# Mutating a nanobody against the toxin RelE

The target is the bacterial addiction module toxin RelE.

Target sequence: MNPVIISTEAESDLAQAYLWYEKQVEGLGREFLLCVDACIQNIARSPKIFQKVHKNIRRALIRRFPYGIFFIERPDHIRIIAVFHASRDPSRW

Starting nanobody, numbered sequentially along the chain: QLQLVESGGGLVQAGGSMRLSCAASRNIVIYDMGWHRQAPGKQRELVAKIGIAGADYADSVKGRFTISRDNTKNTVYLQMNSLKVEDTAVYYCAATSWLTGQTYWGQGTQVTVSS

Here is the predicted structure of the unmutated complex.
Amino acid sequence: MNPVIISTEAESDLAQAYLWYEKQVEGLGREFLLCVDACIQNIARSPKIFQKVHKNIRRALIRRFPYGIFFIERPDHIRIIAVFHASRDPSRW
Amino acid sequence: QLQLVESGGGLVQAGGSMRLSCAASRNIVIYDMGWHRQAPGKQRELVAKIGIAGADYADSVKGRFTISRDNTKNTVYLQMNSLKVEDTAVYYCAATSWLTGQTYWGQGTQVTVSS
Repeated sequence: MNPVIISTEAESDLAQAYLWYEKQVEGLGREFLLCVDACIQNIARSPKIFQKVHKNIRRALIRRFPYGIFFIERPDHIRIIAVFHASRDPSRW
Repeated sequence: QLQLVESGGGLVQAGGSMRLSCAASRNIVIYDMGWHRQAPGKQRELVAKIGIAGADYADSVKGRFTISRDNTKNTVYLQMNSLKVEDTAVYYCAATSWLTGQTYWGQGTQVTVSS
């Protein structure tokens, strides 16, 4: 499997989403992160099955939550660049 | 990258209590946080860890130590009660990204338990 590097921006995205879900329902942020982990494992396993949504950026949808993981495949690693609501327009990068 | 700074160590009598803190330089949400210790002449060993699945402890500290985290303050704590002389060690904070597997270490804080 390719090594996965998470950008500082994507880590901040994850932290913000987690904290928001925890404020809605205790434990929901934990469920969100479990789904994020499962999605990242799928990205690492088979990055090319995910559709490009802008230039060389691909999006993998997170199960149960309306978020997508946005990433770029580099020659020696996968870089997670953002975690946004799935309907957000990537052209604003 | 992620920097970890431990504090709260020092000298304490057996049977006493001490609380260690680990401040992270940025959010720790995607990290399994842990405390390890290394006594003189021994290998570094896991003491406690806390991740999204909850907390886990070494058998030697169960019931006496409690790990906790405050993601909003990017801080992890180790509450150590009923301390024994054999708990004397340098205690290290560790953060392992459950997304990438990368581990970051603090510089350690000395805990000395006197009889």

Every structure and every effect on binding described here comes from computational prediction, and none has been measured.

## Proline in place of Ala55, threonine in place of Asp56

Problem: The starting binder, our first parent, has no reliable pose, so its contacts are unknown. What do these two CDR2 mutations do?

Solution: Predicted affinity is lower, and the parent stays. The candidate cannot be placed reliably either.

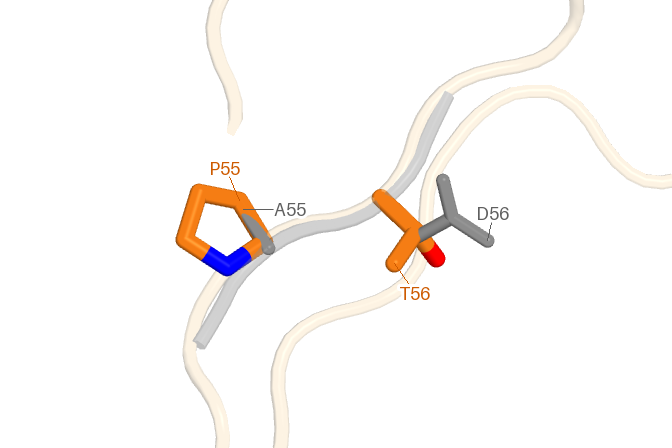
Proline and threonine in place of binder Ala55 and Asp56, overlaid with old side chains gray and new ones orange; target residues, blue elsewhere, are too distant to appear. Dashes in these pictures mark polar contacts in a single prediction; some don't hold up in repeat predictions, and the text doesn't count them.

## Glutamate in place of Arg26, threonine in place of Val29

Problem: Neither CDR1 residue has known contacts. What follows from reversing one's charge and making the other polar?

Solution: The candidate is expected to be a weaker binder and is dropped. Its uncertain pose offers no explanation.

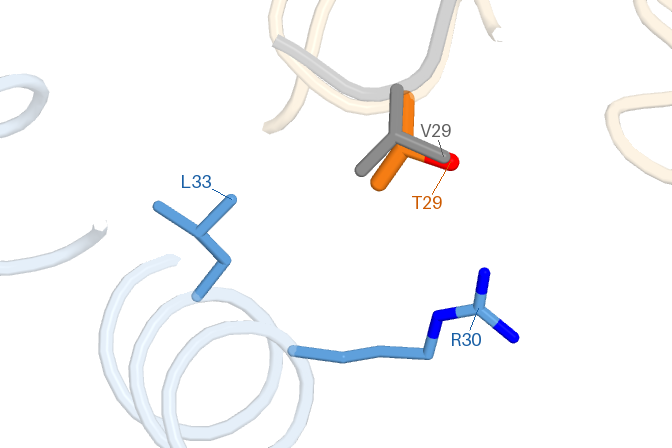
Threonine in place of binder Val29, overlaid near target Arg30 and Leu33.

## Arginine in place of Ile30, tyrosine in place of Thr100

Problem: With their partners unknown, how do these positions take a positive charge in CDR1 and a ring in CDR3?

Solution: Predicted affinity falls, so neither is kept. The placement remains unresolved.

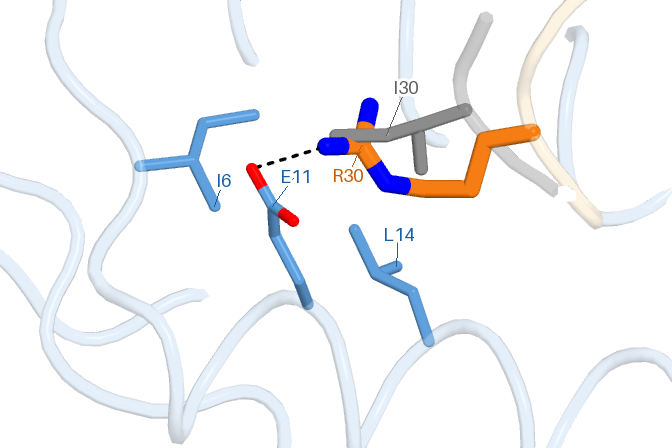
Arginine in place of binder Ile30, with target Ile6, Glu11 and Leu14.

## Phenylalanine in place of Ile30, glutamate in place of Tyr31, lysine in place of Thr100

Problem: These CDR1 and CDR3 residues have no established contacts. What if the ring moves one position and two charges arrive?

Solution: A weaker binder is expected, and the parent stands. No dependable pose shows why.

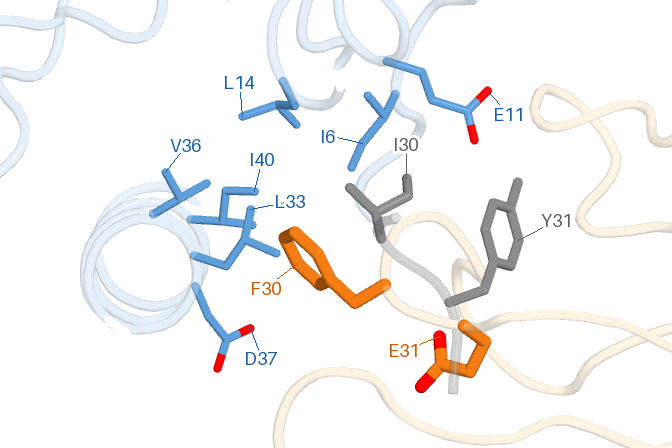
Phenylalanine and glutamate in place of binder Ile30 and Tyr31, with target residues including Glu11, Leu14 and Leu33.

## Tyrosine in place of Asn27

Problem: Binder Asn27, in CDR1, has no known partner. Does an aromatic side chain matter here?

Solution: Predicted affinity is about the same, and the parent stays. The pose is still uncertain.

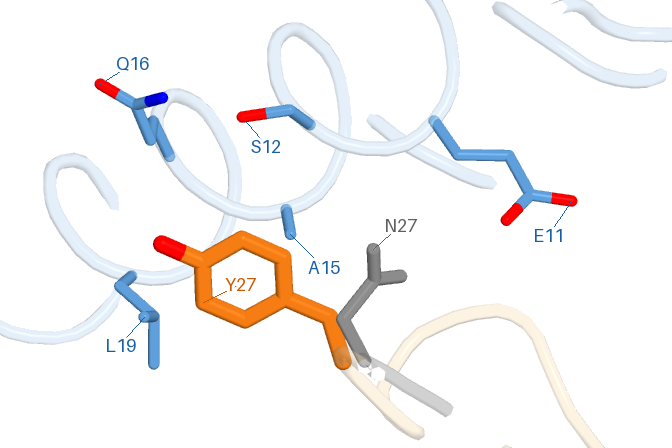
Tyrosine in place of binder Asn27, with target residues including Ser12, Ala15 and Leu19.

## Asparagine in place of Tyr31, phenylalanine in place of Ile52

Problem: Contacts are unknown at both positions. What happens when CDR1 loses a ring and CDR2 gains one?

Solution: The pair lowers predicted affinity and is discarded. Without a trustworthy pose, the cause stays open.

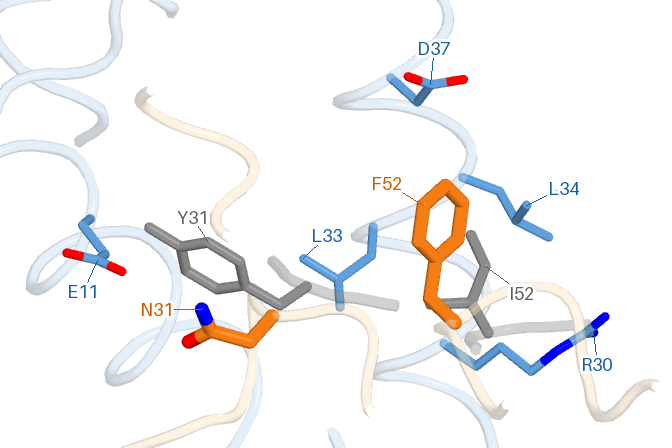
Asparagine and phenylalanine in place of binder Tyr31 and Ile52, with target residues including Glu11, Arg30 and Leu33.

## Histidine in place of Ile30, tryptophan in place of Ile52

Problem: These isoleucines, in CDR1 and CDR2, have no assigned contacts. How do aromatic replacements fare?

Solution: The candidate is expected to bind more weakly and is set aside. Its position on the target is doubtful too.

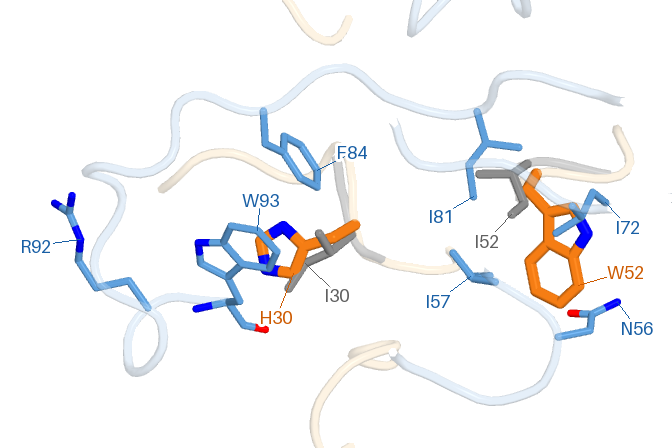
Histidine and tryptophan in place of binder Ile30 and Ile52, overlaid near target residues including Ile57, Phe84 and Trp93.

## Asparagine in place of Ser97

Problem: Binder Ser97, in CDR3, has no established partner. What does exchanging its hydroxyl for an amide do?

Solution: Predicted affinity is far higher, and this candidate becomes the parent. A credible pose emerges, with binder Asn97 hydrogen-bonded to Glu11 on a target helix. The longer side chain probably reaches that carboxylate more readily than serine, helping to settle the loops.

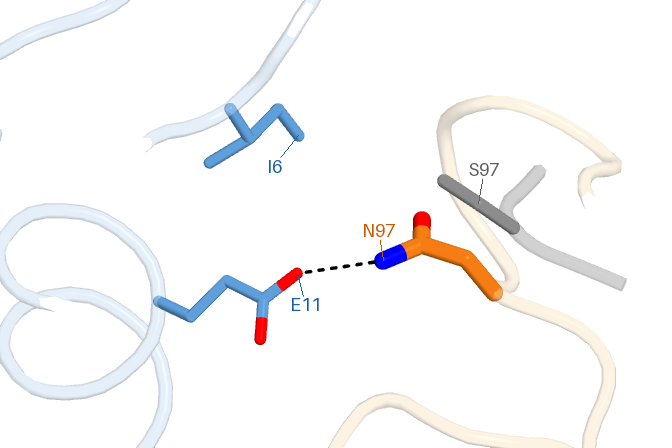
Asparagine in place of binder Ser97, with target Ile6 and Glu11.

## Valine in place of Ile30, serine in place of Ala53, alanine in place of Gln102

Problem: Binder Ile30 rests against target Glu11, Leu14 and Leu33, while Ala53 in CDR2 and Gln102 in CDR3 make no lasting contact. What do the three mutations yield?

Solution: A weaker binder is predicted, so the parent remains. Binder Val30 loses target Leu33, Ser53 grazes target Arg30, and Asn27 gains target Ala15. These small shifts do not clearly explain the decline.

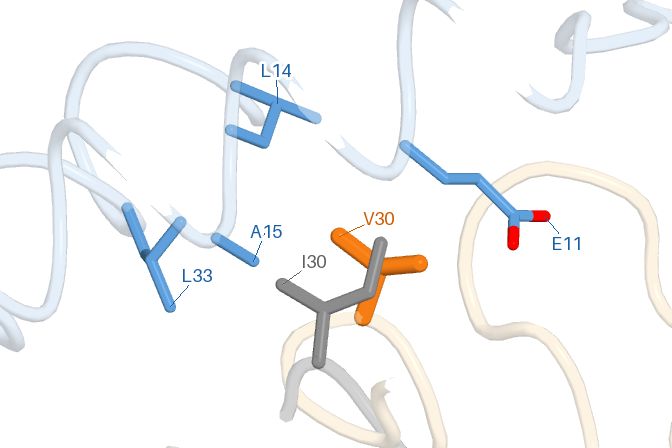
Valine in place of binder Ile30, with target Glu11, Leu14, Ala15 and Leu33.

## Tyrosine in place of Ile30, lysine in place of Tyr31, tyrosine in place of Trp98

Problem: Binder Ile30 touches target Glu11, Leu14 and Leu33, and its neighbor Tyr31 lies against Glu11 and hydrogen-bonds to it. Trp98 in CDR3 covers target Leu33 and Leu34. What if all three change?

Solution: Predicted affinity is lower, and none is kept. The pose shifts, with binder Tyr30 meeting target Ile6, Leu14 and Ile40 and hydrogen-bonding to Asp37. Binder Lys31 forms a salt bridge to target Glu11, but binder Arg26 loses its own, and Tyr98 has no stable contact. The new interactions apparently fail to repay those lost.

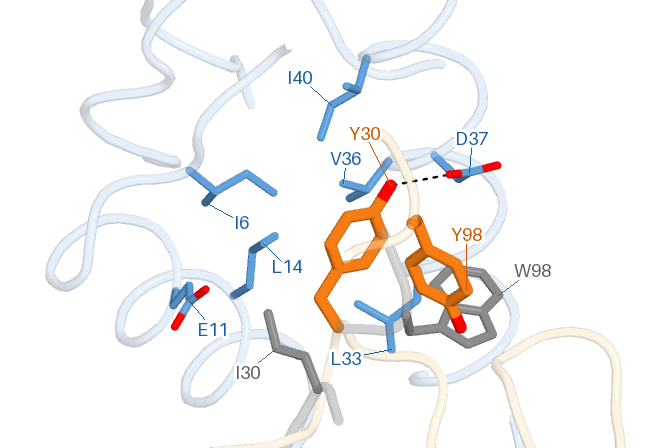
Tyrosines in place of binder Ile30 and Trp98, with target residues including Ile6, Leu14, Asp37 and Ile40.

## Phenylalanine in place of Trp98, alanine in place of Gln102

Problem: In CDR3, Trp98 sits on target Leu33 and Leu34, and Gln102 has no steady partner. What comes of shrinking both?

Solution: The candidate is expected to be a stronger binder and becomes the parent. Binder Phe98 keeps both leucine contacts, while Ala102 finds no steady partner. A compact, nonpolar ring may suit this hydrophobic patch better, although neither mutation is tested alone.

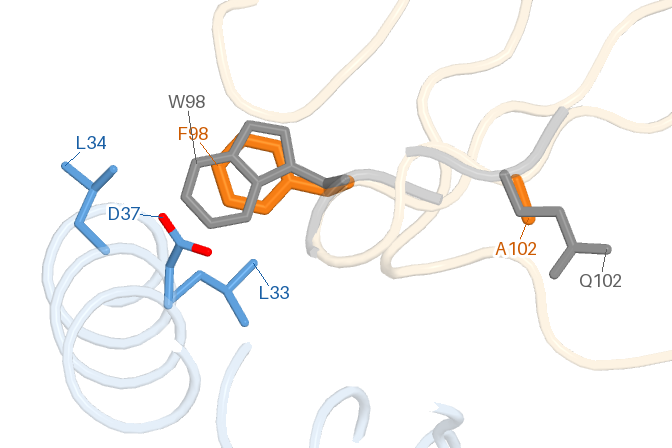
Phenylalanine and alanine in place of binder Trp98 and Gln102, with target Leu33, Leu34 and Asp37.

## Asparagine in place of Arg26, histidine in place of Tyr31

Problem: Both CDR1 residues engage target Glu11, Arg26 through a salt bridge and Tyr31 through packing and a hydrogen bond. How do shorter polar residues compare?

Solution: Predicted affinity is far lower, and the parent stays. Binder Asn26 only brushes target Thr8, and His31 scarcely reaches target Glu11. Losing two partners of that carboxylate is the likely cause. Binder Ile52 gains a backbone hydrogen bond to target Arg30, among other shifts, but evidently cannot compensate.

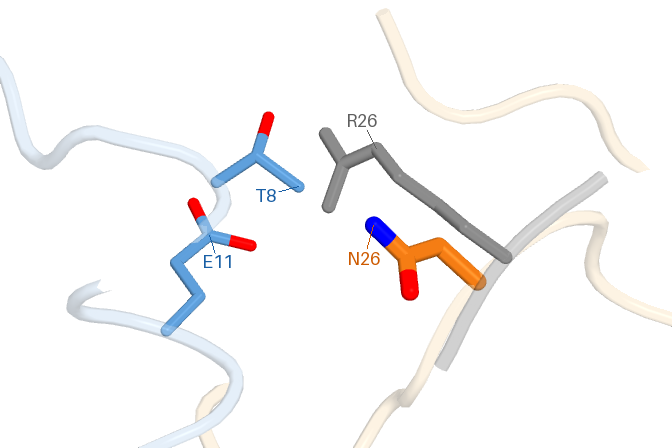
Asparagine in place of binder Arg26, with target Thr8 and Glu11.

## Valine in place of Ile30, serine in place of Thr100

Problem: Binder Ile30 contacts target Glu11, Leu14 and Leu33, and Thr100 in CDR3 meets Ile6 on a target strand. What does trimming a carbon from each do?

Solution: Predicted affinity hardly moves, and the parent is retained. Binder Ser100 still meets target Ile6, while Val30 gives up target Leu33. Binder Asn27 gains target Ala15 and Ile52 loses target Tyr18, so the changes may roughly balance.

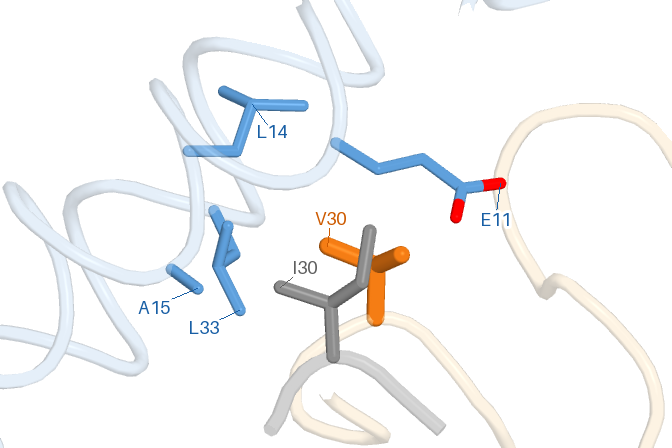
Valine in place of binder Ile30, beside target Glu11, Leu14, Ala15 and Leu33.

## Tryptophan in place of Ile52

Problem: In CDR2, Ile52 lies against target Tyr18 and Arg30. How does a much larger side chain fare?

Solution: A much weaker binder is expected, and the mutation is dropped. Binder Trp52 touches target Arg30 and Leu33 but not Tyr18. Binder Val29 also loses target Leu19, and Leu99 loses target Val36, suggesting that the bulky ring disturbs how the other loops sit.

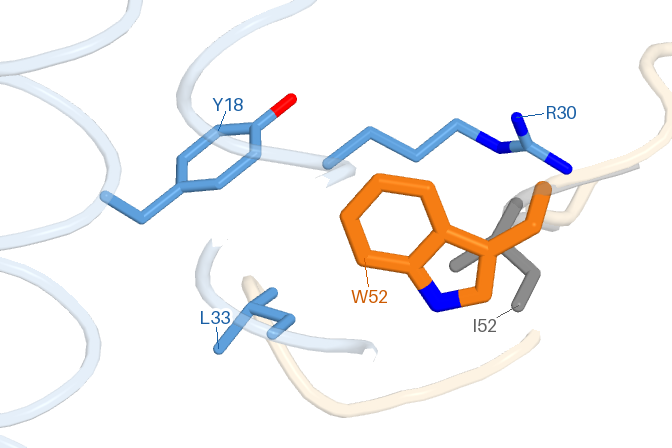
Tryptophan in place of binder Ile52, overlaid near target Tyr18, Arg30 and Leu33.

## Valine in place of Ile30, leucine in place of Ile52, serine in place of Thr103

Problem: Binder Ile30 meets target Glu11, Leu14 and Leu33, and Ile52 meets target Tyr18 and Arg30. Thr103 in CDR3 has no lasting contact. What do three conservative mutations do?

Solution: Predicted affinity is higher, making this the parent. Binder Leu52 leaves target Tyr18, lies against Arg30 with a backbone hydrogen bond to it, and picks up Leu33, which binder Val30 releases. Binder Asn27 and Thr100 gain target Ala15 and Val4, respectively, while Val29 loses target Leu19. Leucine's different branching may fit the helix better, but its contribution is not isolated.

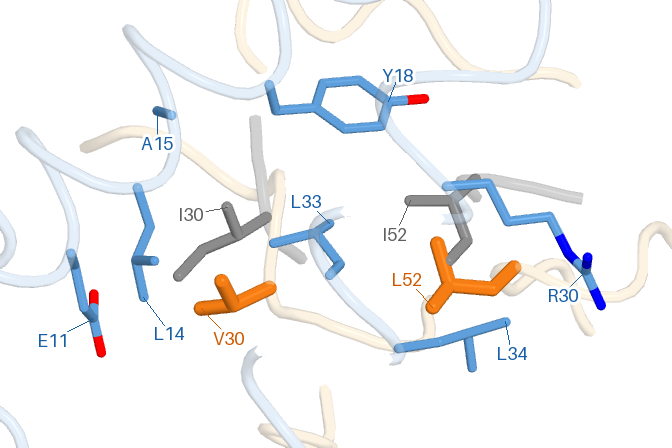
Valine and leucine in place of binder Ile30 and Ile52, with target residues including Leu14, Tyr18, Arg30 and Leu33.

## Serine in place of Ala53, glutamine in place of Ala102

Problem: Ala53 in CDR2 just grazes target Arg30, and Ala102 in CDR3 has no stable partner. Does added polarity matter?

Solution: The candidate is expected to bind about as well as the parent, which stays. Contacts at both positions are unchanged, suggesting that they contribute little.

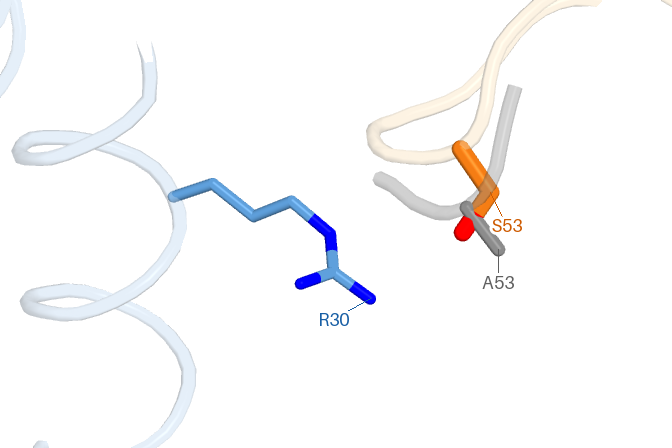
Serine in place of binder Ala53, with target Arg30.

## Serine in place of Thr100

Problem: Binder Thr100 now rests on target strand residues Val4 and Ile6. What happens without its methyl group?

Solution: Predicted affinity is essentially unchanged, and threonine stays. Binder Ser100 keeps target Ile6 and loses Val4, so the Val4 contact probably adds little.

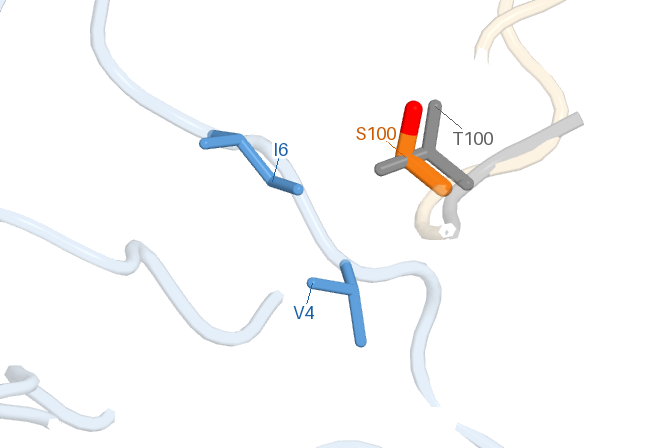
Serine in place of binder Thr100, with target Val4 and Ile6.

## What this target wants from a binder

The best design overall: QLQLVESGGGLVQAGGSMRLSCAASRNIVVYDMGWHRQAPGKQRELVAKIGLAGADYADSVKGRFTISRDNTKNTVYLQMNSLKVEDTAVYYCAATNFLTGASYWGQGTQVTVSS

It carries valine in place of Ile30, leucine in place of Ile52, asparagine in place of Ser97, phenylalanine in place of Trp98, alanine in place of Gln102 and serine in place of Thr103. Its predicted affinity is far higher than the starting nanobody's, and its interface is modelled with moderate confidence.

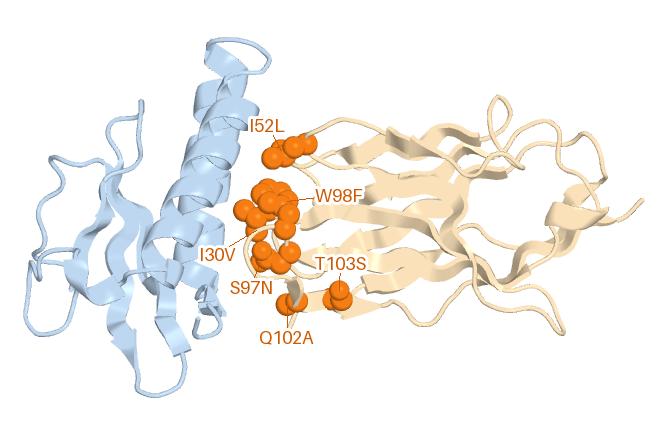
The whole final complex, with the target pale blue, the binder pale orange and the mutated side chains as orange spheres.

The predictions favor surrounding target Glu11 with a positive charge and hydrogen-bond donors, supplied by binder Arg26, Tyr31 and Asn97. Asparagine at 97 is the only mutation shown to raise predicted affinity by itself.

Around this polar center, they favor moderately sized hydrophobic side chains against the target's helices. Binder Val29 meets target Ala15 and Tyr18, and Val30 meets target Glu11 and Leu14. Binder Leu52 and Phe98 share target Leu33, while Leu99 covers target Val36, Asp37 and Ile40. Binder position 100 accepts threonine or serine against the strand, and positions 53 and 102 appear peripheral.

The predictions argue against shortening binder Arg26 and Tyr31 together, and against tryptophan at 52. Every candidate with an aromatic or charged residue at binder position 30 also has lower predicted affinity, though always alongside other mutations.